# Refining a minibinder against a pyridoxamine 5'-phosphate oxidase domain

The starting design is a helical minibinder of 64 residues that meets its target mainly through helices 2 and 4. The target is a pyridoxamine 5'-phosphate oxidase N-terminal domain-containing protein from Actinomycetota. All structures and binding effects here are computed, not measured in a laboratory.

Target sequence: MFAPETTAFVEAGPALIVGTVGADGAPHATRGWGLTVLDRGTGEIRLLLDADDDQARANLVETGAIAITATDVPTLRSMQMKGTCTEVAPATDLDMERSARYRDAFFTDIEAIERTPRELPERLAPTALSACTVRVGELFDQTPGPAAGTPMQRAGPH

Starting design: MSLEEFRKKVKEEGLSKSEIARYLKKLEILSFVNEELAKELKKSPEFLDFIFSPESFNEPSFLS

Modelled complex:
């Protein structure tokens, strides 16, 4: 599922936008605050979300359907992950450490590109997180250009 | 750039699919520093299509 370079991309500081749906099909977007690839072969990931986004959590518990877009801030290189959330739990201390590293990288890139003091967007970051276990079933290239929306392939044999 | 400015520019200038995708990605990133934009973007048809369908970047739904 995830090549080494794809793993490095999603684990860095990309902008993470998450789509969920309720049982009625109503869509709800939220932000991701860190992503770790747990198993490159199976496509299992751990995604961190704002614990105070009750609608996102309810949707993930009800349907499990999830779409995650990762966008590199400096280049707009992008990919979309589609899959199923299998578990939602409170974030651990390790999750909070991972999110802190994610936010440092992400806000550093935002500050460099948007020329906005990082203290401004840092004040908007959540203080509590939920951890979502996701089984990614599909990867798509979403980089703006003619290849956008194409399925991604793994790197060849290791 | 605001969401309204983006829509006006798309309508008036006949932007290519790649240019539209670049603007949507820029709006996505700006939403992390602009709460009002974040609220508007999360409800917009363009952004919701982007989240759930990678093909939408080739043919954004609000242009049809």
């Amino acid at each position: 599922m995830f090549a080494p370079e794809t793993t490095a991309f999603v684990e860095a500081g990309p902008a993470l936008i998450v789509g969920t749906v309720g049982a009625d099909g109503a869509p709800h977007a939220t932000r991701g605050w860190g992503l770790t690839v747990l198993d490159r072969g199976t496509g299992e990931i751990r995604l961190l979300l704002d614990a105070d986004d009750d609608q996102a959590r309810a949707n993930l518990v009800e349907t499990g359907a999830i779409a995650i877009t990762a966008t590199d801030v400096p280049t707009l290189r992008s990919m979309q992950m589609k899959g199923t959330c299998t578990e939602v739990a409170p974030a651990t201390d390790l999750d909070m450490e991972r999110s802190a590293r994610y936010r440092d990288a992400f806000f550093t890139d935002i500050e460099a590109i948007e020329r906005t003091p990082r203290e401004l967007p840092e004040r908007l970051a959540p203080t509590a997180l939920s951890a979502c276990t996701v089984r990614v079933g599909e990867l798509f290239d979403q980089t703006p250009g003619p290849a956008a929306g194409t399925p991604m392939q793994r790197a060849g044999p290791h | 750039m605001s969401l309204e400015e983006f829509r006006k520019k798309v309508k008036e200038e006949g932007l290519s699919k790649s240019e539209i995708a670049r603007y949507l990605k820029k709006l996505e990133i700006l939403s992390f520093v602009n709460e009002e934009l974040a609220k508007e973007l999360k409800k917009s048809p363009e952004f919701l299509d982007f989240i759930f369908s990678p093909e939408s970047f080739n043919e954004p739904s609000f242009l049809s």

On binder helix 2, Lys25 hydrogen bonds to target Thr71 and Gln142, while Phe32 nestles among target Ile17, Arg31, Trp33 and Phe106. On helix 4, Ile51 and Phe52 lie against the target's strands, their backbones hydrogen bonding to its Gln80 and Lys82.

Each round alters the working design, the best binder so far, and is judged against it.

## Round 1: Glu55Phe

Glu55Phe leaves predicted affinity about the same and is not kept. The original loop glutamate only grazes target Gly149. The variant cannot be placed reliably, so the ring's contacts are unknown.

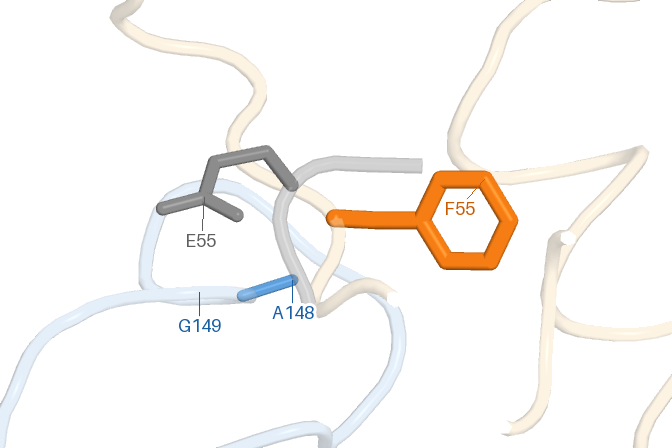
Glu55Phe near target Ala148 and Gly149, with the old side chain gray, the new one orange and target residues blue. Each close-up shows one of several predicted models, with close polar atoms joined by dashes; the description keeps to bonds found in a majority of the models.

## Round 2: Glu35Ala

With Glu35Ala, predicted binding is weaker. The glutamate on helix 3 rests against target Leu124. Alanine may be too short to do so, although the variant's pose is uncertain. Glu35 stays.

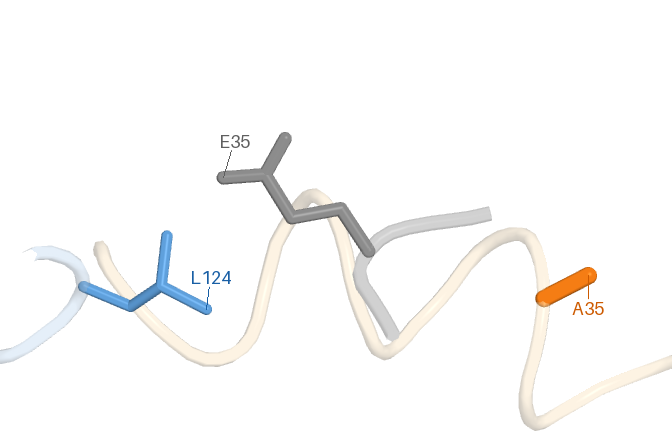
Glu35Ala beside target Leu124, with the variant superimposed on the earlier pose.

## Round 3: Arg22Ala and Lys25Val

Together, Arg22Ala and Lys25Val make little difference to predicted affinity and are set aside. Both original helix 2 residues touch target Leu76, and valine cannot reproduce the lysine's hydrogen bonds. Without a dependable pose, this tolerance is unexplained.

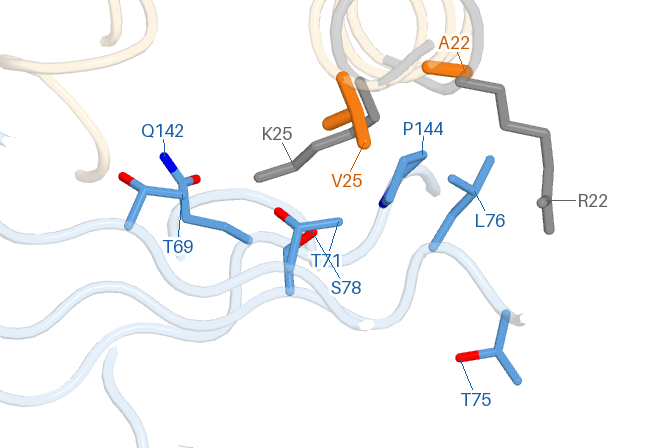
Arg22Ala and Lys25Val with target Thr71, Leu76, Gln142 and Pro144.

## Round 4: Lys42Phe

Lys42Phe makes predicted binding much stronger. The lysine on helix 3 scarcely reaches target Ala29, whereas phenylalanine lies against target Ile17, Ala29, Thr30 and Arg31. The ring probably buries nonpolar strand surface that a flexible, charged side chain covers poorly. Binder Glu28 also gains a hydrogen bond to target Thr71. Phe42 enters the working design.

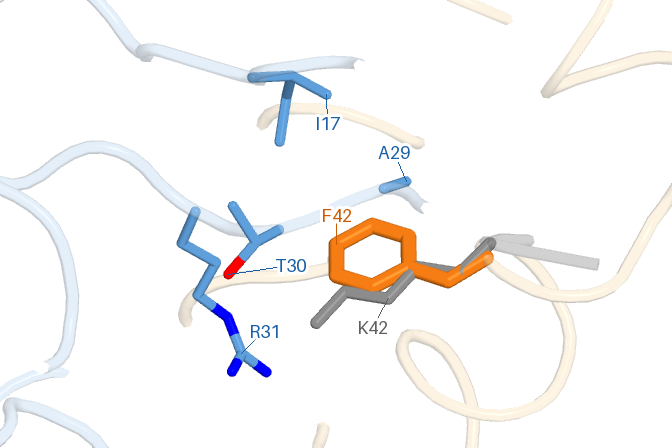
Lys42Phe with target Ile17, Ala29, Thr30 and Arg31.

## Round 5: Phe42Ile and Ile51Leu

Combining Phe42Ile with Ile51Leu gives much lower predicted affinity, and both are discarded. Of the ring's target partners, Ile42 retains only Ala29. Leu51 trades target Ala29 for Gly19 and keeps its backbone hydrogen bond. Reduced coverage at position 42 seems the likelier cause, but this round cannot separate the substitutions.

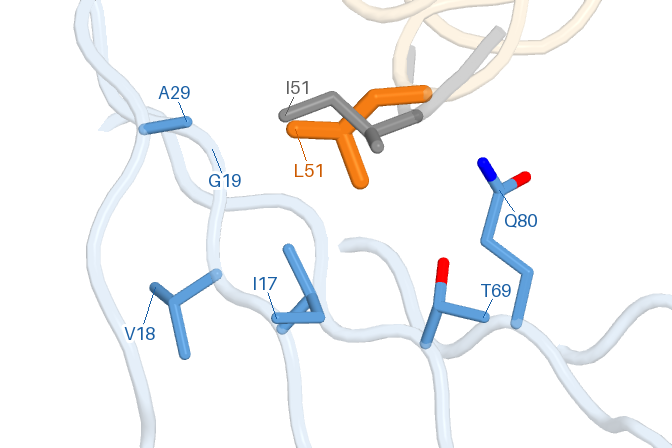
Ile51Leu with target Ile17, Gly19, Ala29 and Gln80.

## Round 6: Lys25Tyr

Lys25Tyr weakens predicted binding and is not adopted. Tyrosine exchanges the lysine's hydrogen bonds for ones to target Ser78 and the Gln142 backbone, and adds packing with target Thr69 and Leu76. However, binder Glu28 loses its bond to target Thr71, and binder Val33 parts from target Thr116. These losses along helix 2 may outweigh the local gains.

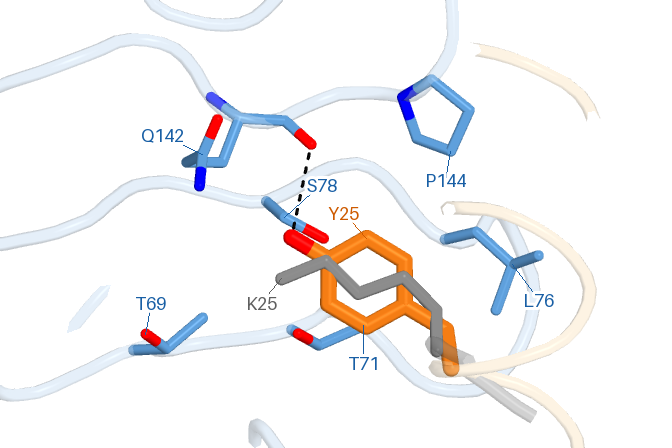
Lys25Tyr with target Thr69, Thr71, Leu76, Ser78, Gln142 and Pro144.

## Round 7: Phe42Trp and Phe62Tyr

After Phe42Trp and Phe62Tyr, predicted affinity is essentially unchanged, so the working design stands. Tryptophan keeps target Ala29 and Arg31 as partners but loses Ile17 and Thr30, while the backbone of binder Phe50 gains a hydrogen bond to target Gln142. Position 62, on helix 5, makes no lasting contact in either form. Position 42 appears to accept another aromatic side chain.

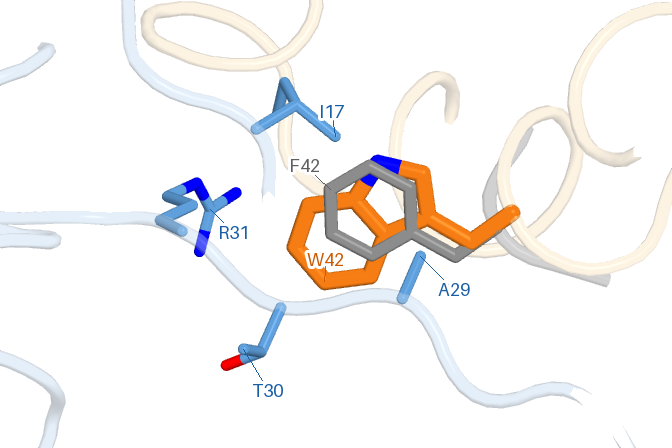
Phe42Trp with target Ile17, Ala29, Thr30 and Arg31.

## Round 8: Lys26Met

Lys26Met lowers predicted affinity. Methionine preserves this helix 2 position's contact with target Leu76 but, being neutral, cannot keep the salt bridge to target Glu114. Binder Val33 again leaves target Thr116. Either loss could contribute, and Lys26 remains.

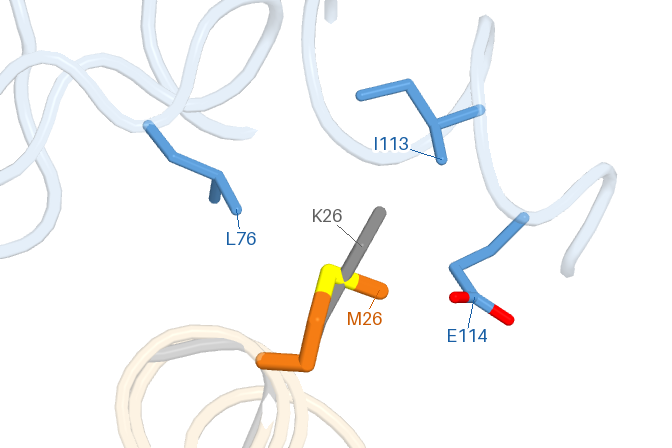
Lys26Met with target Leu76, Ile113 and Glu114.

## Round 9: Ser31Gln and Glu35Lys

With Ser31Gln and Glu35Lys, predicted binding is far weaker, and neither is kept. In the working design, target Arg31 hydrogen bonds to the binder's Ser31 backbone and forms a salt bridge with its Glu35. Reversing that charge plausibly turns attraction into repulsion, but the new pose is unreliable and the larger glutamine may also matter.

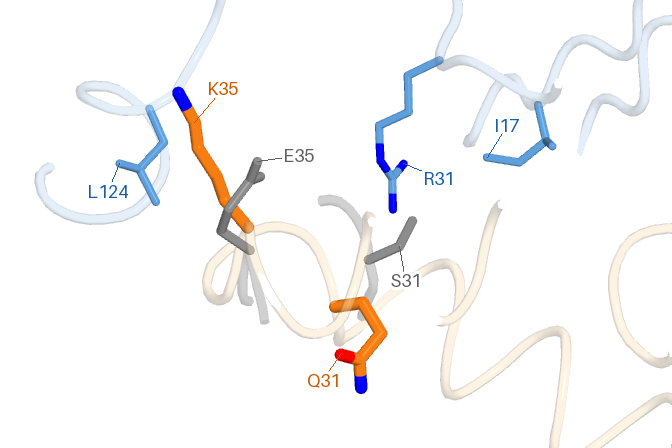
Ser31Gln and Glu35Lys with target Ile17, Arg31 and Leu124.

## Round 10: Ala38Asp and Glu59Tyr

The pair Ala38Asp and Glu59Tyr has lower predicted affinity and is dropped. On helix 3, aspartate forms a salt bridge with target Arg31, which alanine only brushes. Position 59 has no steady contact before or after. The binder shifts, gaining some contacts but losing others, including hydrogen bonds from Lys25 to target Gln142 and from Glu28 to target Thr71. The rearrangement may cost more than the salt bridge offers.

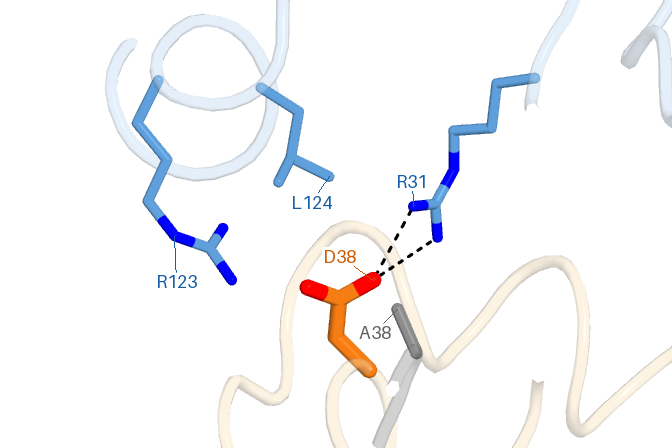
Ala38Asp with target Arg31, Arg123 and Leu124.

## Round 11: Ile51Leu and Glu55Trp

Ile51Leu with Glu55Trp leaves predicted binding much as it is, so neither carries forward. Leucine preserves the isoleucine's contacts and adds target Gly19. Where the loop glutamate makes only glancing contact, tryptophan leans on target Ala148 and Gly149 and hydrogen bonds to the Ala148 backbone. This points toward Phe42Ile as the problem in round 5, unless Trp55 masks a penalty from Leu51.

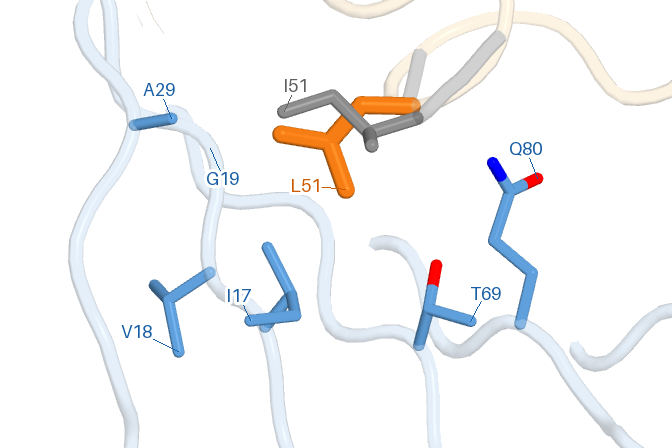
Ile51Leu among target Ile17, Gly19, Ala29 and Gln80.

## Round 12: Ile29Thr and Pro54Lys

Ile29Thr and Pro54Lys together make predicted affinity much lower and are rejected. Ile29 on helix 2 sits against target Val73, which the smaller, polar threonine hardly reaches. In the loop, proline's contact with target Gly149 gives way to lysine beside the like-charged target Lys82. The binder moves and loses hydrogen bonds to target Thr71 and Gln142. Poorer packing, repulsion or a looser loop could each contribute.

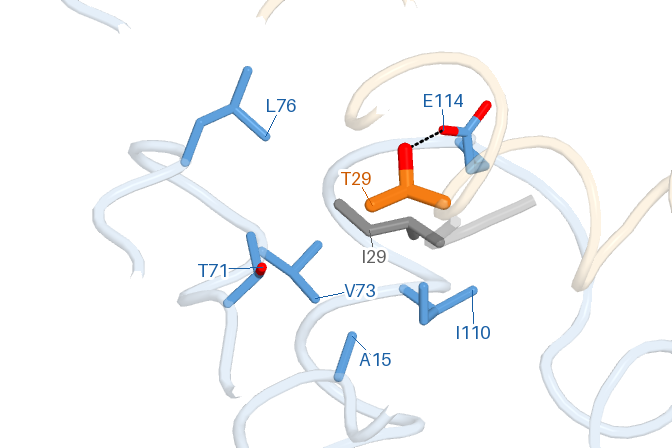
Ile29Thr with target Val73, Ile110 and Glu114.

## Round 13: Leu63Phe

Leu63Phe has no appreciable effect on predicted affinity and is not retained. Neither side chain on helix 5 consistently meets the target. A hydrogen bond appears between the binder's Phe50 backbone and target Gln142, without evident benefit.

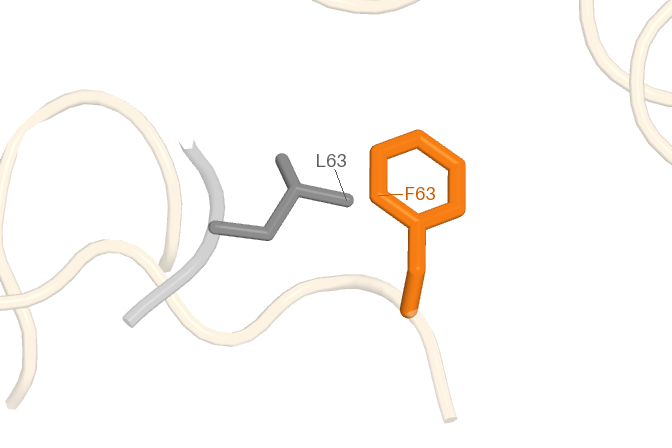
Leu63Phe, with the old binder superimposed on the new pose and no target residue near enough to draw.

## Round 14: Ile29Arg and Val33Lys

Introducing Ile29Arg and Val33Lys makes predicted binding far weaker. The original helix 2 residues cover a largely hydrophobic patch of target Val73, Ile110, Thr116 and Pro121. Burying long, charged side chains there is probably costly, though no trustworthy pose shows where they go. Both originals stay.

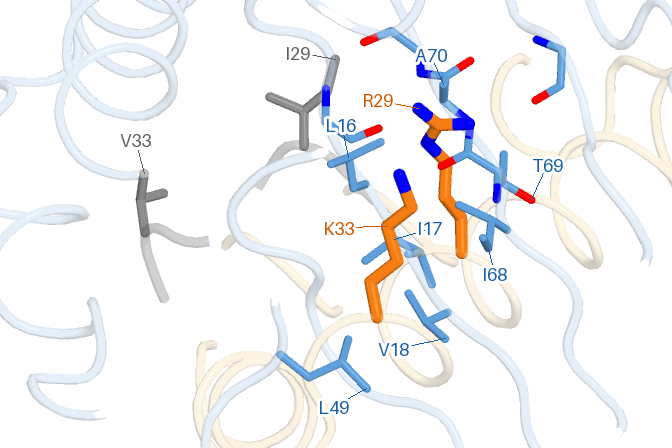
Ile29Arg and Val33Lys superimposed on the earlier pose, with target residues including Ala15, Ile17, Thr69 and Thr71.

## Round 15: Ser18Glu and Lys25Tyr

With Ser18Glu and Lys25Tyr, predicted affinity is higher, and both join the working design. On helix 2, Glu18 settles against target Pro144 and Gly145, which serine only skims. Tyr25 touches target Thr69, Thr71, Ser78 and Pro144 and hydrogen bonds to the Gln142 backbone. Binder Glu28 again loses its bond to target Thr71.

This variant differs from that of round 6 only by Ser18Glu, so glutamate makes the difference, perhaps through its longer reach. Whether it helps without Tyr25 is untested.

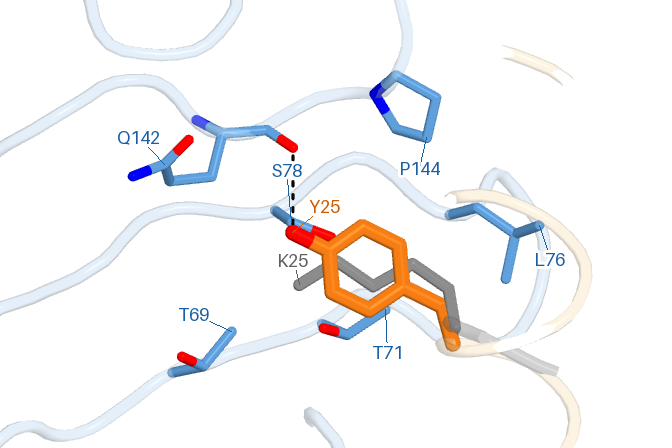
Lys25Tyr among target Thr69, Thr71, Ser78, Gln142 and Pro144.

## Round 16: Arg22Lys and Tyr23Gly

Arg22Lys and Tyr23Gly strengthen predicted binding, and both carry forward. On helix 2, lysine touches target Leu76 and Pro144 just as arginine does, and position 23 has no persistent target contact either way. Binder Lys26 loses its salt bridge to target Glu114, suggesting that this bridge is dispensable here. The contacts do not explain the improvement.

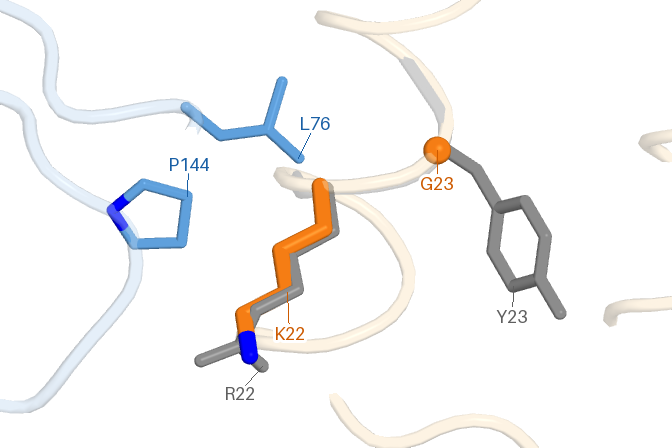
Arg22Lys and Tyr23Gly with target Leu76 and Pro144.

## Round 17: Glu28Ala and Leu63Phe

Glu28Ala with Leu63Phe gives similar predicted affinity, and neither is adopted. Alanine maintains the glutamate's contact with target Ile17, which binder Phe47 now also touches. Position 63 still lacks a steady partner. The carboxylate at position 28 appears to contribute little in this design.

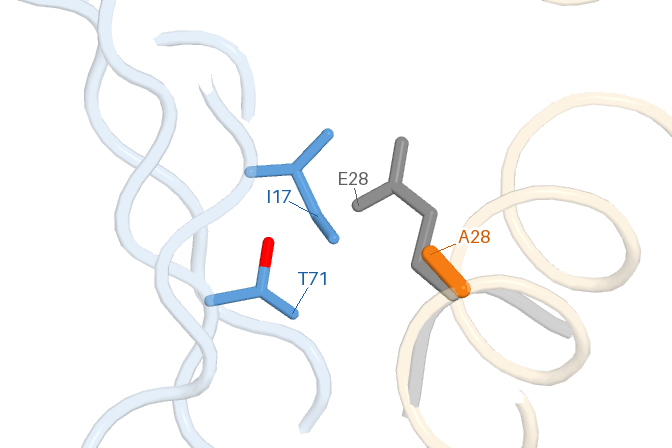
Glu28Ala with target Ile17 and Thr71.

## The final design

The best design comes from round 16 and carries Ser18Glu, Arg22Lys, Tyr23Gly, Lys25Tyr and Lys42Phe. Its predicted affinity is much higher than the starting design's, and its interface is modelled with confidence.

Final sequence: MSLEEFRKKVKEEGLSKEEIAKGLYKLEILSFVNEELAKELFKSPEFLDFIFSPESFNEPSFLS

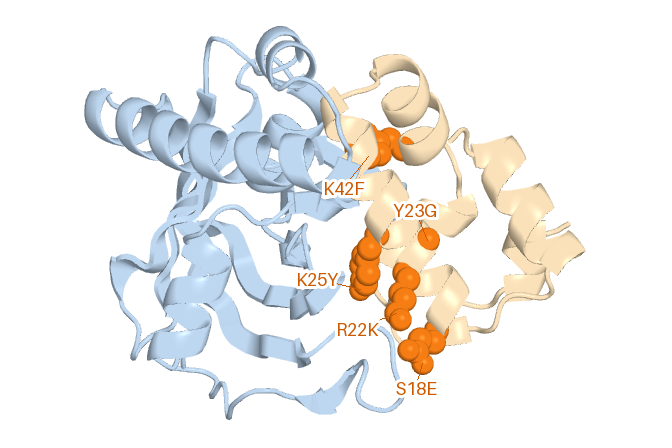
The final complex, with the target pale blue, the binder pale orange and side chains that differ from the start as orange spheres.

## What this target wants from a binder

The predictions most clearly favor an aromatic side chain at binder position 42, over target Ala29 and Arg31. Binder Phe32, Leu48, Ile51 and Phe52 extend the hydrophobic cover of the target's strands, although only position 51 among them is varied here.

On helix 2, the predictions favor nonpolar Ile29 and Val33, lysine over methionine at 26, and Glu18 paired with Tyr25 near target Pro144. Lys22 and Gly23 are favored as a pair, for unclear reasons. On helix 3, acidic Glu35 complements target Arg31.

The predictions argue against alanine at 35 and against Tyr25 without Glu18. The largest predicted losses accompany a non-aromatic residue at 42, a positive charge at 35, or polar and charged residues at 29, 33 and 54. These are best avoided, though each appears in a paired substitution that leaves its own share uncertain.